# Reading an antibody interface with an RNA-binding protein

Our target was an RNA-binding protein from a Deltaproteobacteria bacterium, or possibly one domain of it: MCQSTVYLRKEDGTQEEVLAEVASIIPEGGKLRLISLFGEEKVIDAQIEEIDLLEHKIMVRPLR

Our starting binder was an antibody Fv: VH: QVQLVESGGGVVRPGRSLRLSCAASGFTFSKFSMNWVRQAPGKGLEWVAYIYFDGSDKYYRDSVKGRFTISRDDSKNTLYLQMNSLRTEDTAVYYCARANEVDVGLFYEFFIMDVWGLGTTVTVSS VL: DIVMTQSPLSLSVTPGEPASISCRSSQSLVDTPAFNLVDWYLQKPGHSPQLLIYLASRRFSGVPDRFSGSGSGTEYTLKISRVEAEDVGVYYCMQNYLFPYTFGQGTKLEIK

Structure prediction before any mutation:
Amino acid sequence: MCQSTVYLRKEDGTQEEVLAEVASIIPEGGKLRLISLFGEEKVIDAQIEEIDLLEHKIMVRPLR
Amino acid sequence: QVQLVESGGGVVRPGRSLRLSCAASGFTFSKFSMNWVRQAPGKGLEWVAYIYFDGSDKYYRDSVKGRFTISRDDSKNTLYLQMNSLRTEDTAVYYCARANEVDVGLFYEFFIMDVWGLGTTVTVSS
Amino acid sequence: DIVMTQSPLSLSVTPGEPASISCRSSQSLVDTPAFNLVDWYLQKPGHSPQLLIYLASRRFSGVPDRFSGSGSGTEYTLKISRVEAEDVGVYYCMQNYLFPYTFGQGTKLEIK
């Protein structure tokens, strides 16, 4: 499976790359822990909006 | 074989401190995130705190923030809960619980509390 | 904090008969793409809690298939198709959607 990139959809509608080549998404009490294939981790205050496996994109949006 | 055993409970007066320990055996402790969950006498379960497996993130319920500290020592396979400024409402049996990751596809892994300790009793009374 | 409300708070069941326990959350627990972040636990008399069901409907390893979970959004149900004597105890639902994780009040199941 080709690896997907997580993008954050900002409040103004623009997108920001958060983490490329994501291997794991772990929900942690309202946060998402993202772990890349290479072990890089990011914790963000966001929830999954959409997963597009064909485009290899994972869209997240900020928690309200 | 997989086992968690809590210790360090006791009877103390309000305002005092206790440190709880949770000894792990039968698994690679350093690879698992951990939780503390408590149960007041005759009451239901209440989540208290969480620590990520490498110790980088810790989360607490609001009523214990600033008073309780979760920590771990992987060289001793032990989880700790330092409880300062104890109040009568902290009276409970305290359980430690292992957070295991389950892979459900689509990159998702979820924490489940799959192994629980035996519990240690903390009584805070004047 | 998300409130989890269980009903009934106690159940008395004849062996071999079904049982059903409901859990209502104060807000939706569905995460995208469609995971329901509810776990169910059993605490047998004198024992620590044990996991039964995770993600609303998935049986944990070793849990008999007479236990099943269902639901979405704000309504969740645990069912036991044929209650056995070993099923006695207090059942808790728990949400792990937002910190602090919160449990329902518990449902005590007894044998008639």
């Amino acid at each position: 499976m080709c690896q997907s990139t997580v993008y954050l959809r900002k409040e103004d509608g623009t997108q920001e790359e958060v983490l490329a080549e994501v291997a794991s998404i772990i929900p942690e009490g309202g946060k998402l822990r993202l772990i890349s294939l290479f072990g890089e981790e990011k914790v963000i205050d966001a929830q999954i909006e959409e997963i597009d496996l064909l485009e290899h994109k994972i869209m997240v949006r900020p928690l309200r | 074989q997989v086992q968690l055993v809590e210790s360090g409970g006791g009877v103390v007066r309000p305002g005092r401190s206790l440190r709880l320990s949770c000894a792990a055996s039968g698994f690679t402790f350093s690879k698992f995130s951990m939780n503390w969950v408590r149960q007041a006498p005759g009451k239901g379960l209440e989540w208290v705190a969480y620590i990520y497996f490498d110790g980088s993130d810790k989360y607490y319920r609001d009523s214990v923030k600033g008073r309780f500290t979760i920590s771990r020592d992987d060289s001793k396979n032990t989880l700790y809960l330092q409880m300062n400024s104890l109040r009568t409402e902290d009276t409970a049996v305290y359980y430690c619980a292992r957070a295991n990751e389950v892979d459900v596809g689509l990159f998702y892994e979820f924490f489940i509390m799959d192994v629980w300790g035996l519990g240690t009793t903390v009584t805070v009374s004047s | 904090d998300i409130v989890m409300t269980q009903s009934p708070l106690s159940l008395s069941v004849t062996p071999g008969e079904p049982a059903s326990i409901s859990c209502r959350s104060s807000q939706s627990l569905v995460d995208t793409p469609a995971f329901n972040l509810v776990d169910w636990y059993l605490q047998k008399p004198g024992h620590s809690p044990q996991l039964l069901i995770y993600l609303a409907s998935r049986r944990f390893s070793g849990v008999p298939d007479r236990f099943s979970g269902s639901g979405s959004g704000t309504e969740y149900t645990l069912k036991i198709s044929r209650v056995e004597a070993e099923d006695v105890g207090v059942y808790y639902c728990m949400q792990n959607y937002l910190f602090p994780y919160t449990f329902g009040q518990g449902t005590k199941l007894e044998i008639k």

The site centred on the target's strand from Ala23 to Glu28, the turn at Gly29 and Gly30, and the following strand carrying Arg33, with hydrophobic Ile48, Ile51 and Ile58 nearby. Antibody residues take the prefix H: or L: for heavy or light chain, and target residues take none. Numbering runs sequentially along each chain, not by an antibody scheme.

All structures and outcomes here were computed, so experiments might tell a different story. Each round compared one mutation with the best design so far, the working design.

## Round 1: H:D57G

Relative to the starting design, H:D57G made the predicted interaction far weaker. In CDR-H2, H:Asp57 had formed a salt bridge with target Arg33, despite lying near the like charge of Glu28. Glycine left no reliable pose to inspect, but losing that bridge and loosening the backbone were both plausible costs. The aspartate stayed.

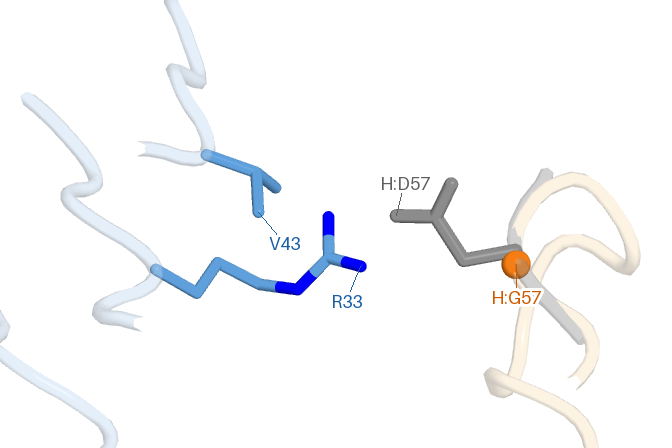
H:D57G laid onto the earlier pose, with the old side chain gray, the new residue orange, and target Arg33 and Val43 blue. Only one of the repeated predictions is pictured each time, with dashes for its possible hydrogen bonds; the discussion ignores those that don't recur across predictions.

## Round 2: L:Y101Q

Here L:Y101Q lowered predicted binding sharply, and was dropped. L:Tyr101, in CDR-L3, had only grazed target Gly29, and the glutamine variant could not be placed with confidence. So faint a contact did not explain the loss; perhaps the ring supported the surrounding antibody loops.

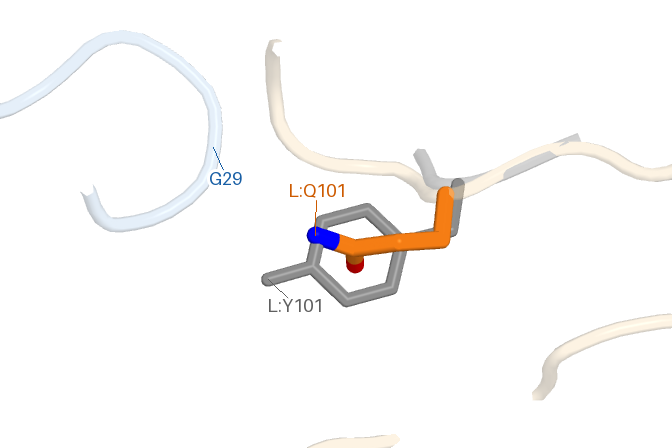
L:Y101Q overlaid on the earlier pose, beside target Gly29.

## Round 3: H:Y59H

Introduced into the working design, H:Y59H produced a large loss in modelled binding. H:Tyr59 of CDR-H2 had rested against target Lys31, whose long aliphatic stem suits an aromatic face. With histidine the pose was uncertain, so we can only infer that a smaller, more polar ring covered this surface poorly. Tyrosine was kept.

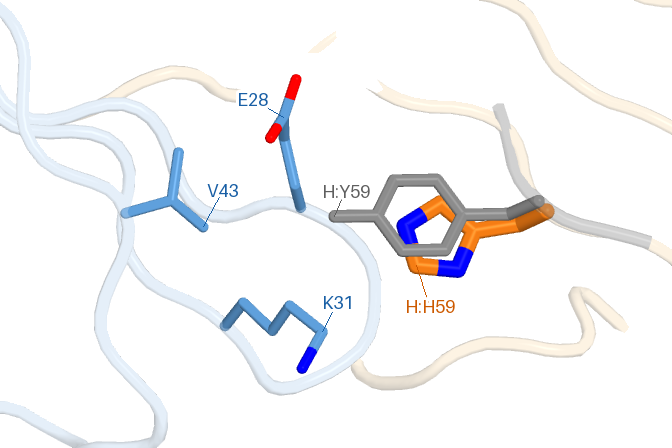
H:Y59H on the earlier pose, with target Glu28, Lys31 and Val43.

## Round 4: L:P33F

With L:P33F, computed binding came out far weaker than for the working design. L:Pro33 in CDR-L1 had just brushed target Ile51, and phenylalanine gave no dependable pose. Although the neighbourhood was hydrophobic, the ring may have been too bulky, or the loop may have needed proline's rigidity. Proline remained.

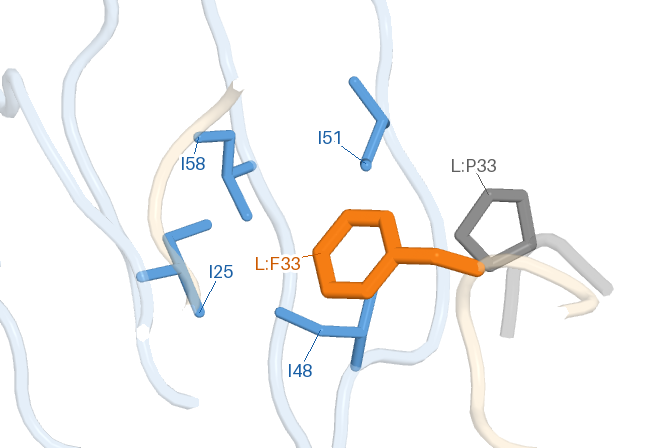
L:P33F superimposed on the earlier pose, near target Ile25, Ile48, Ile51 and Ile58.

## Round 5: H:F107Y

The predicted change in binding for H:F107Y was a large decrease. H:Phe107, in CDR-H3, had nestled among target Ser4, Ala23, Ile25, Leu53 and Ile58, while its backbone hydrogen-bonded to that of Ile25. Tyrosine added only a hydroxyl, yet no convincing pose emerged. This largely nonpolar pocket probably lacked room or a partner for that group, and phenylalanine stayed.

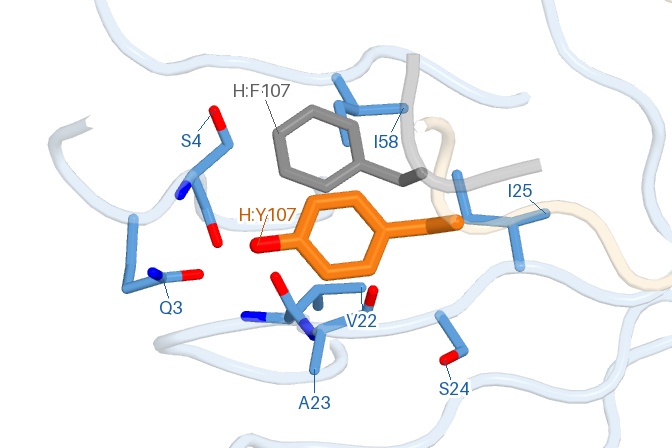
H:F107Y on the earlier pose, among target residues including Ser4, Ala23, Ile25 and Ile58.

## Round 6: L:D31F

Compared with the working design, L:D31F made the modelled interaction stronger. L:Asp31 in CDR-L1 had scarcely reached target Pro27 and Gln47, whereas phenylalanine packed against Pro27, Leu32 and Ile48. Covering this hydrophobic patch with a ring in place of a charge was the likely benefit.

The neighbours adjusted too. H:Phe107 traded Leu53 for Ile51, H:Glu109 met Ile26, and L:Leu37 met Pro27, while H:Tyr108 left Pro27 and H:Phe111 left Glu28. The mutation was carried forward.

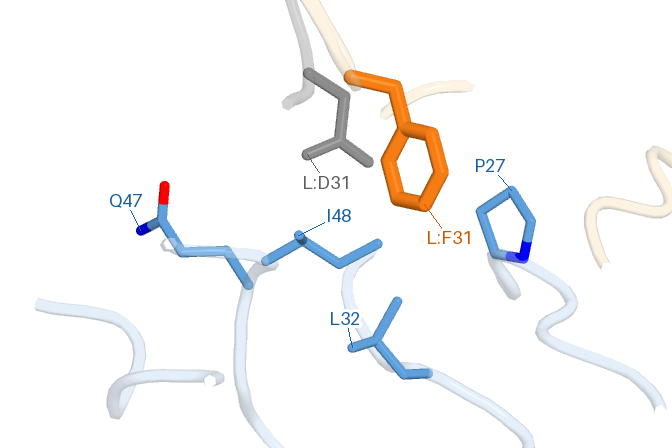
L:D31F with target Pro27, Leu32, Gln47 and Ile48.

## Round 7: L:F31R

At the same position, L:F31R lowered expected binding drastically. It replaced the ring lying on target Pro27, Leu32 and Ile48 with a flexible, charged side chain, and the complex could no longer be modelled confidently. The patch apparently suited neither sign of charge, so L:Phe31 remained.

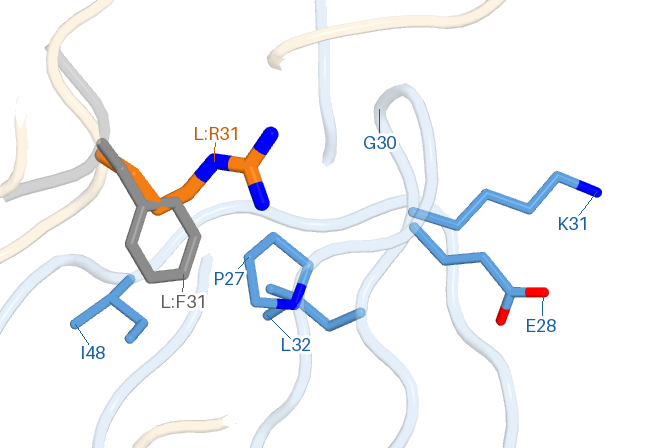
L:F31R on the earlier pose, near target residues including Pro27, Lys31, Leu32 and Ile48.

## Round 8: H:E109Q

Placed in the working design, H:E109Q produced essentially no change in predicted binding. This CDR-H3 residue lost its hydrogen bond to target Ser24 but kept its backbone bond to Ile25 and its packing against Ile26, while H:Leu106 gained contact with Leu53. The charge seemed dispensable, though the new packing may have offset a loss. Glutamate was retained.

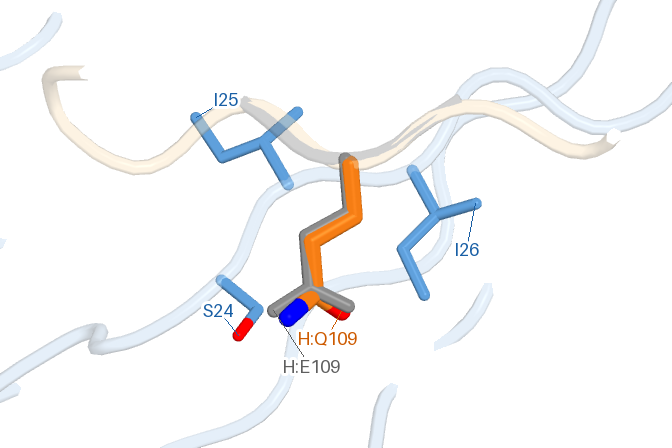
H:E109Q alongside target Ser24, Ile25 and Ile26.

## Round 9: H:D57H

With H:D57H, modelled binding came out weaker than for the working design. Histidine leaned on target Val43 and removed the like-charge pairing with Glu28, but gave up the salt bridge to Arg33. Taken with the glycine result, this suggested that the bridge was worth more than the nearby repulsion cost. Aspartate stayed again.

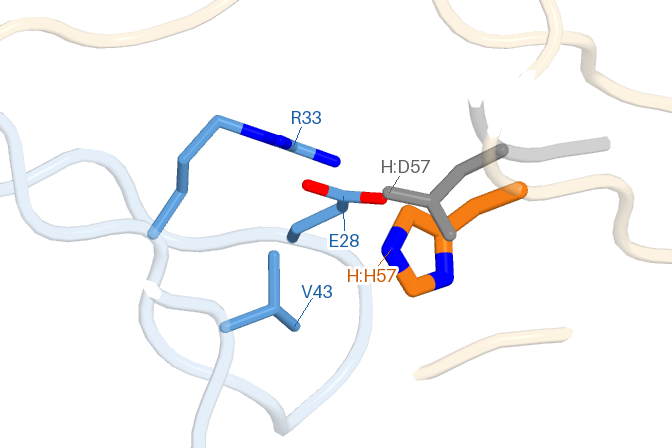
H:D57H with target Glu28, Arg33 and Val43.

## Round 10: H:F111V

For H:F111V, the computed effect on binding was about nil. H:Phe111 in CDR-H3 had packed against target Ile26, while valine only skimmed Ile26 and Pro27. Elsewhere, H:Tyr108 exchanged Ile48 for Ile25, H:Glu109 lost Ile26, and H:Asp57 was no longer close to Glu28. Either the ring contributed little or these shifts compensated. The working design was unchanged.

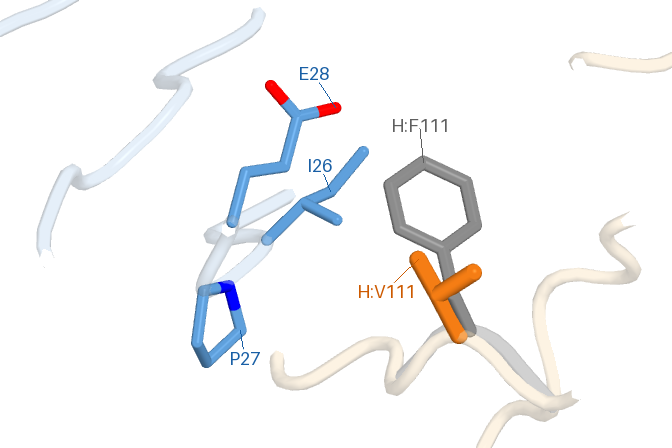
H:F111V beside target Ile26, Pro27 and Glu28.

## Round 11: L:F31L

Relative to the working design, L:F31L weakened the predicted interaction. Leucine held on to target Pro27 but lost Leu32 and Ile48. Around it, H:Tyr108 gained Ile25 and Pro27, H:Phe107 returned from Ile51 to Leu53, H:Glu109 lost Ile26, and L:Leu37 lost Pro27. Being hydrophobic was apparently not enough: spanning the patch seemed to take the reach of phenylalanine, which was kept.

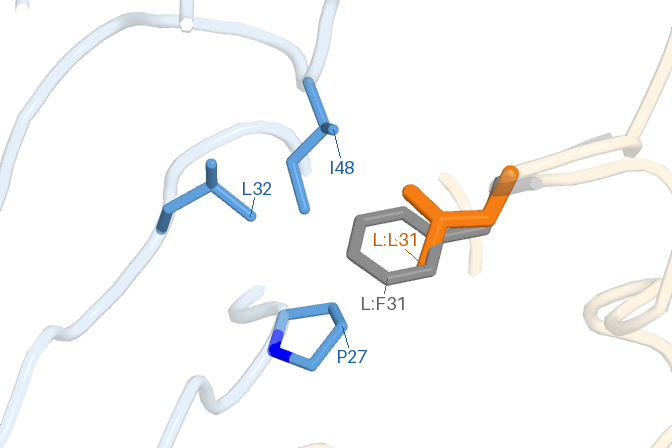
L:F31L with target Pro27, Leu32 and Ile48.

## Round 12: H:Y59L

Here H:Y59L cut modelled binding steeply, and was set aside. By this stage H:Tyr59 lay against target Glu28, and the leucine variant had no trustworthy pose. Since neither histidine nor leucine could stand in, the position probably depended on tyrosine's larger ring, its hydroxyl, or both.

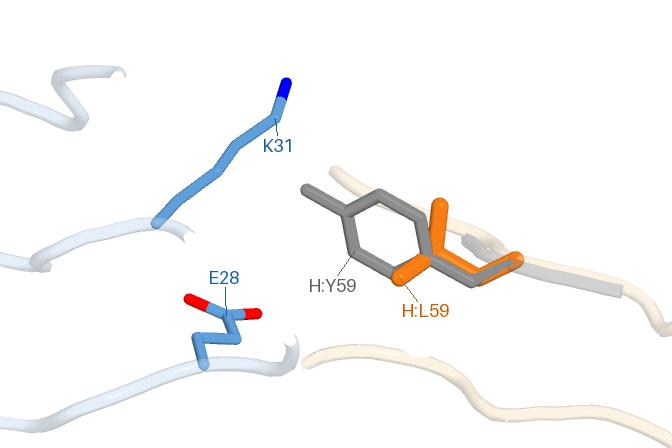
H:Y59L laid onto the earlier pose, by target Glu28 and Lys31.

## Round 13: L:F99S

Brought into the working design, L:F99S caused a large loss in predicted binding. L:Phe99 of CDR-L3 had covered target Glu28 and Gly29. Serine kept both the packing and the backbone hydrogen bond with Gly29, but lost Glu28. L:Tyr101 even gained packing on Gly29 and a hydrogen bond to its backbone, which seemingly could not make up for the missing ring. Phenylalanine stayed.

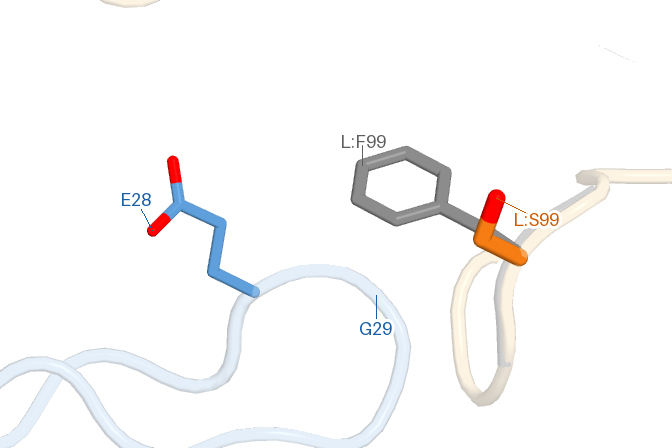
L:F99S at target Glu28 and Gly29.

## Round 14: H:Y108L

With H:Y108L, computed binding came out stronger than for the working design. In CDR-H3, tyrosine had contacted target Ile48 and Ile51, whereas leucine settled on Ile25. H:Phe107 gained Ser4 and Ala23 while leaving Ile51; H:Glu109 lost Ile26, and L:Leu37 lost Pro27. These exchanges did not clearly explain the gain, though a compact aliphatic side chain may have fitted better among the isoleucines. The mutation joined the working design.

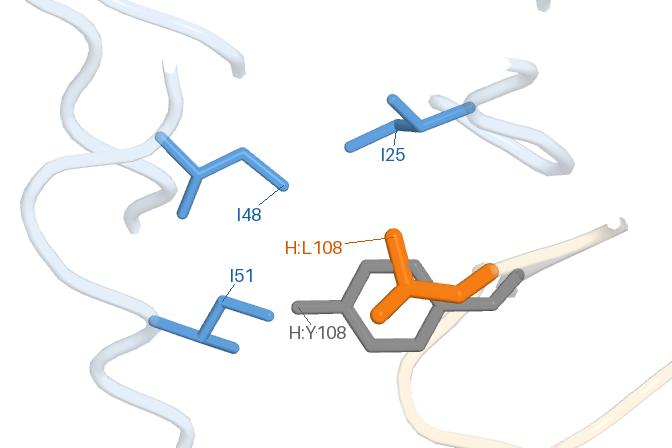
H:Y108L among target Ile25, Ile48 and Ile51.

## Round 15: H:D103R

The predicted change in binding for H:D103R was an increase. H:Asp103 in CDR-H3 had made no lasting contact with the target, but arginine hydrogen-bonded to Ser24 and to the backbone of Ala23. Its length and donor groups probably let it engage a strand that aspartate could not. Meanwhile H:Phe107 swapped Ser4 and Ala23 for Ile51, H:Glu109 regained Ile26, and H:Phe111 regained Glu28. Arginine was carried forward.

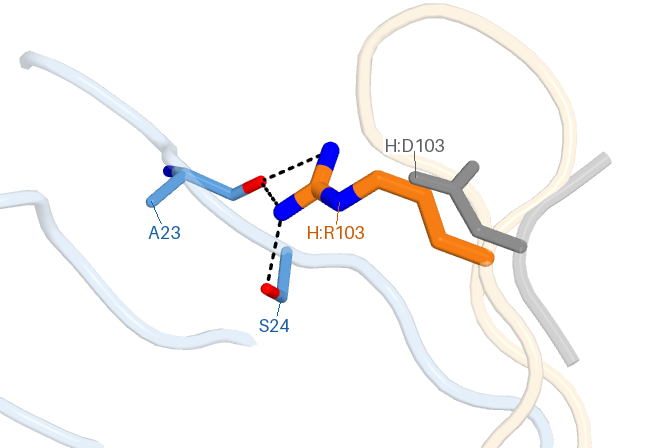
H:D103R with target Ala23 and Ser24.

## Round 16: H:F111Y

Against the working design, H:F111Y left the modelled interaction about as strong as before. Tyrosine lay on target Ile26 and Glu28 just as phenylalanine had. Together with the valine result, this pointed to a tolerant position, and phenylalanine remained.

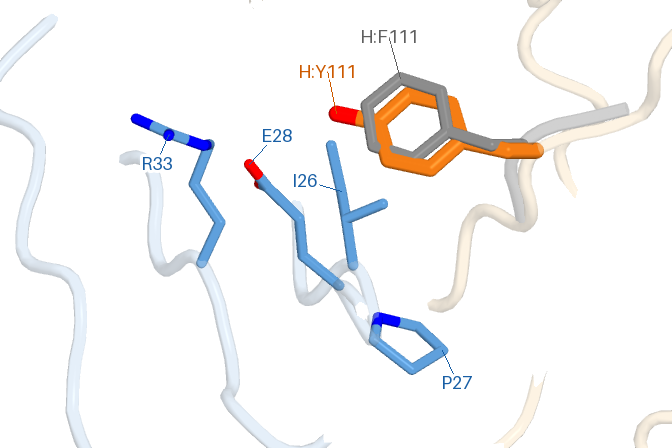
H:F111Y near target Ile26, Pro27, Glu28 and Arg33.

## The design and the site

The best design of the series carried L:D31F + H:Y108L + H:D103R. It had a confidently modelled interface and was predicted to bind far better than the start.

Its sequence was: VH: QVQLVESGGGVVRPGRSLRLSCAASGFTFSKFSMNWVRQAPGKGLEWVAYIYFDGSDKYYRDSVKGRFTISRDDSKNTLYLQMNSLRTEDTAVYYCARANEVRVGLFLEFFIMDVWGLGTTVTVSS VL: DIVMTQSPLSLSVTPGEPASISCRSSQSLVFTPAFNLVDWYLQKPGHSPQLLIYLASRRFSGVPDRFSGSGSGTEYTLKISRVEAEDVGVYYCMQNYLFPYTFGQGTKLEIK

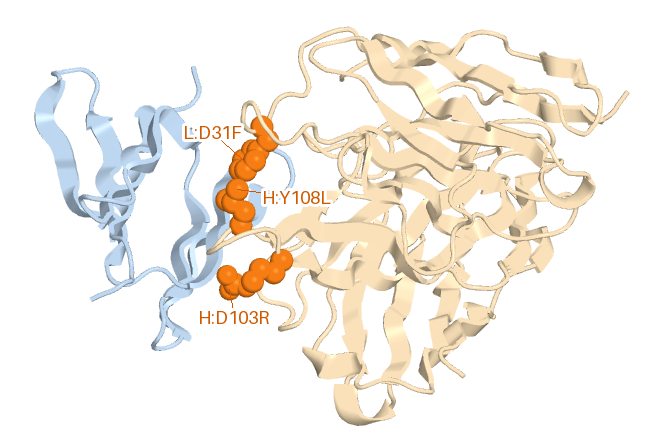
The whole final complex, with the target pale blue, the binder pale orange, and side chains that differ from the start as orange spheres.

So what did this target want from a binder? The predictions favored backbone pairing surrounded by well-fitted hydrophobic side chains. H:Phe107 and H:Glu109 bonded to the backbone of target Ile25, while L:Phe99 and L:Tyr97 paired with the turn at Gly29 and Gly30. Among the residues tried, the preferred packing came from H:Phe107 and H:Leu108 around Ile25, L:Phe31 across Pro27, Leu32 and Ile48, and L:Phe99 over Glu28 and Gly29.

On the polar surfaces, they favored an acid, H:Asp57, opposite Arg33, and a long hydrogen-bond donor, H:Arg103, beside Ala23 and Ser24. H:Tyr50 and H:Tyr52 hydrogen-bonded to Glu28 and Glu41 respectively, but were never varied. H:Glu109 and H:Phe111 tolerated the substitutions tried.

Finally, the predictions favored leaving H:Tyr59, L:Pro33 and L:Tyr101 alone, however modest their contacts looked. They argued against adding a hydroxyl to H:Phe107, putting a charge in place of L:Phe31, or trading the ring of L:Phe31 or L:Phe99 for something smaller.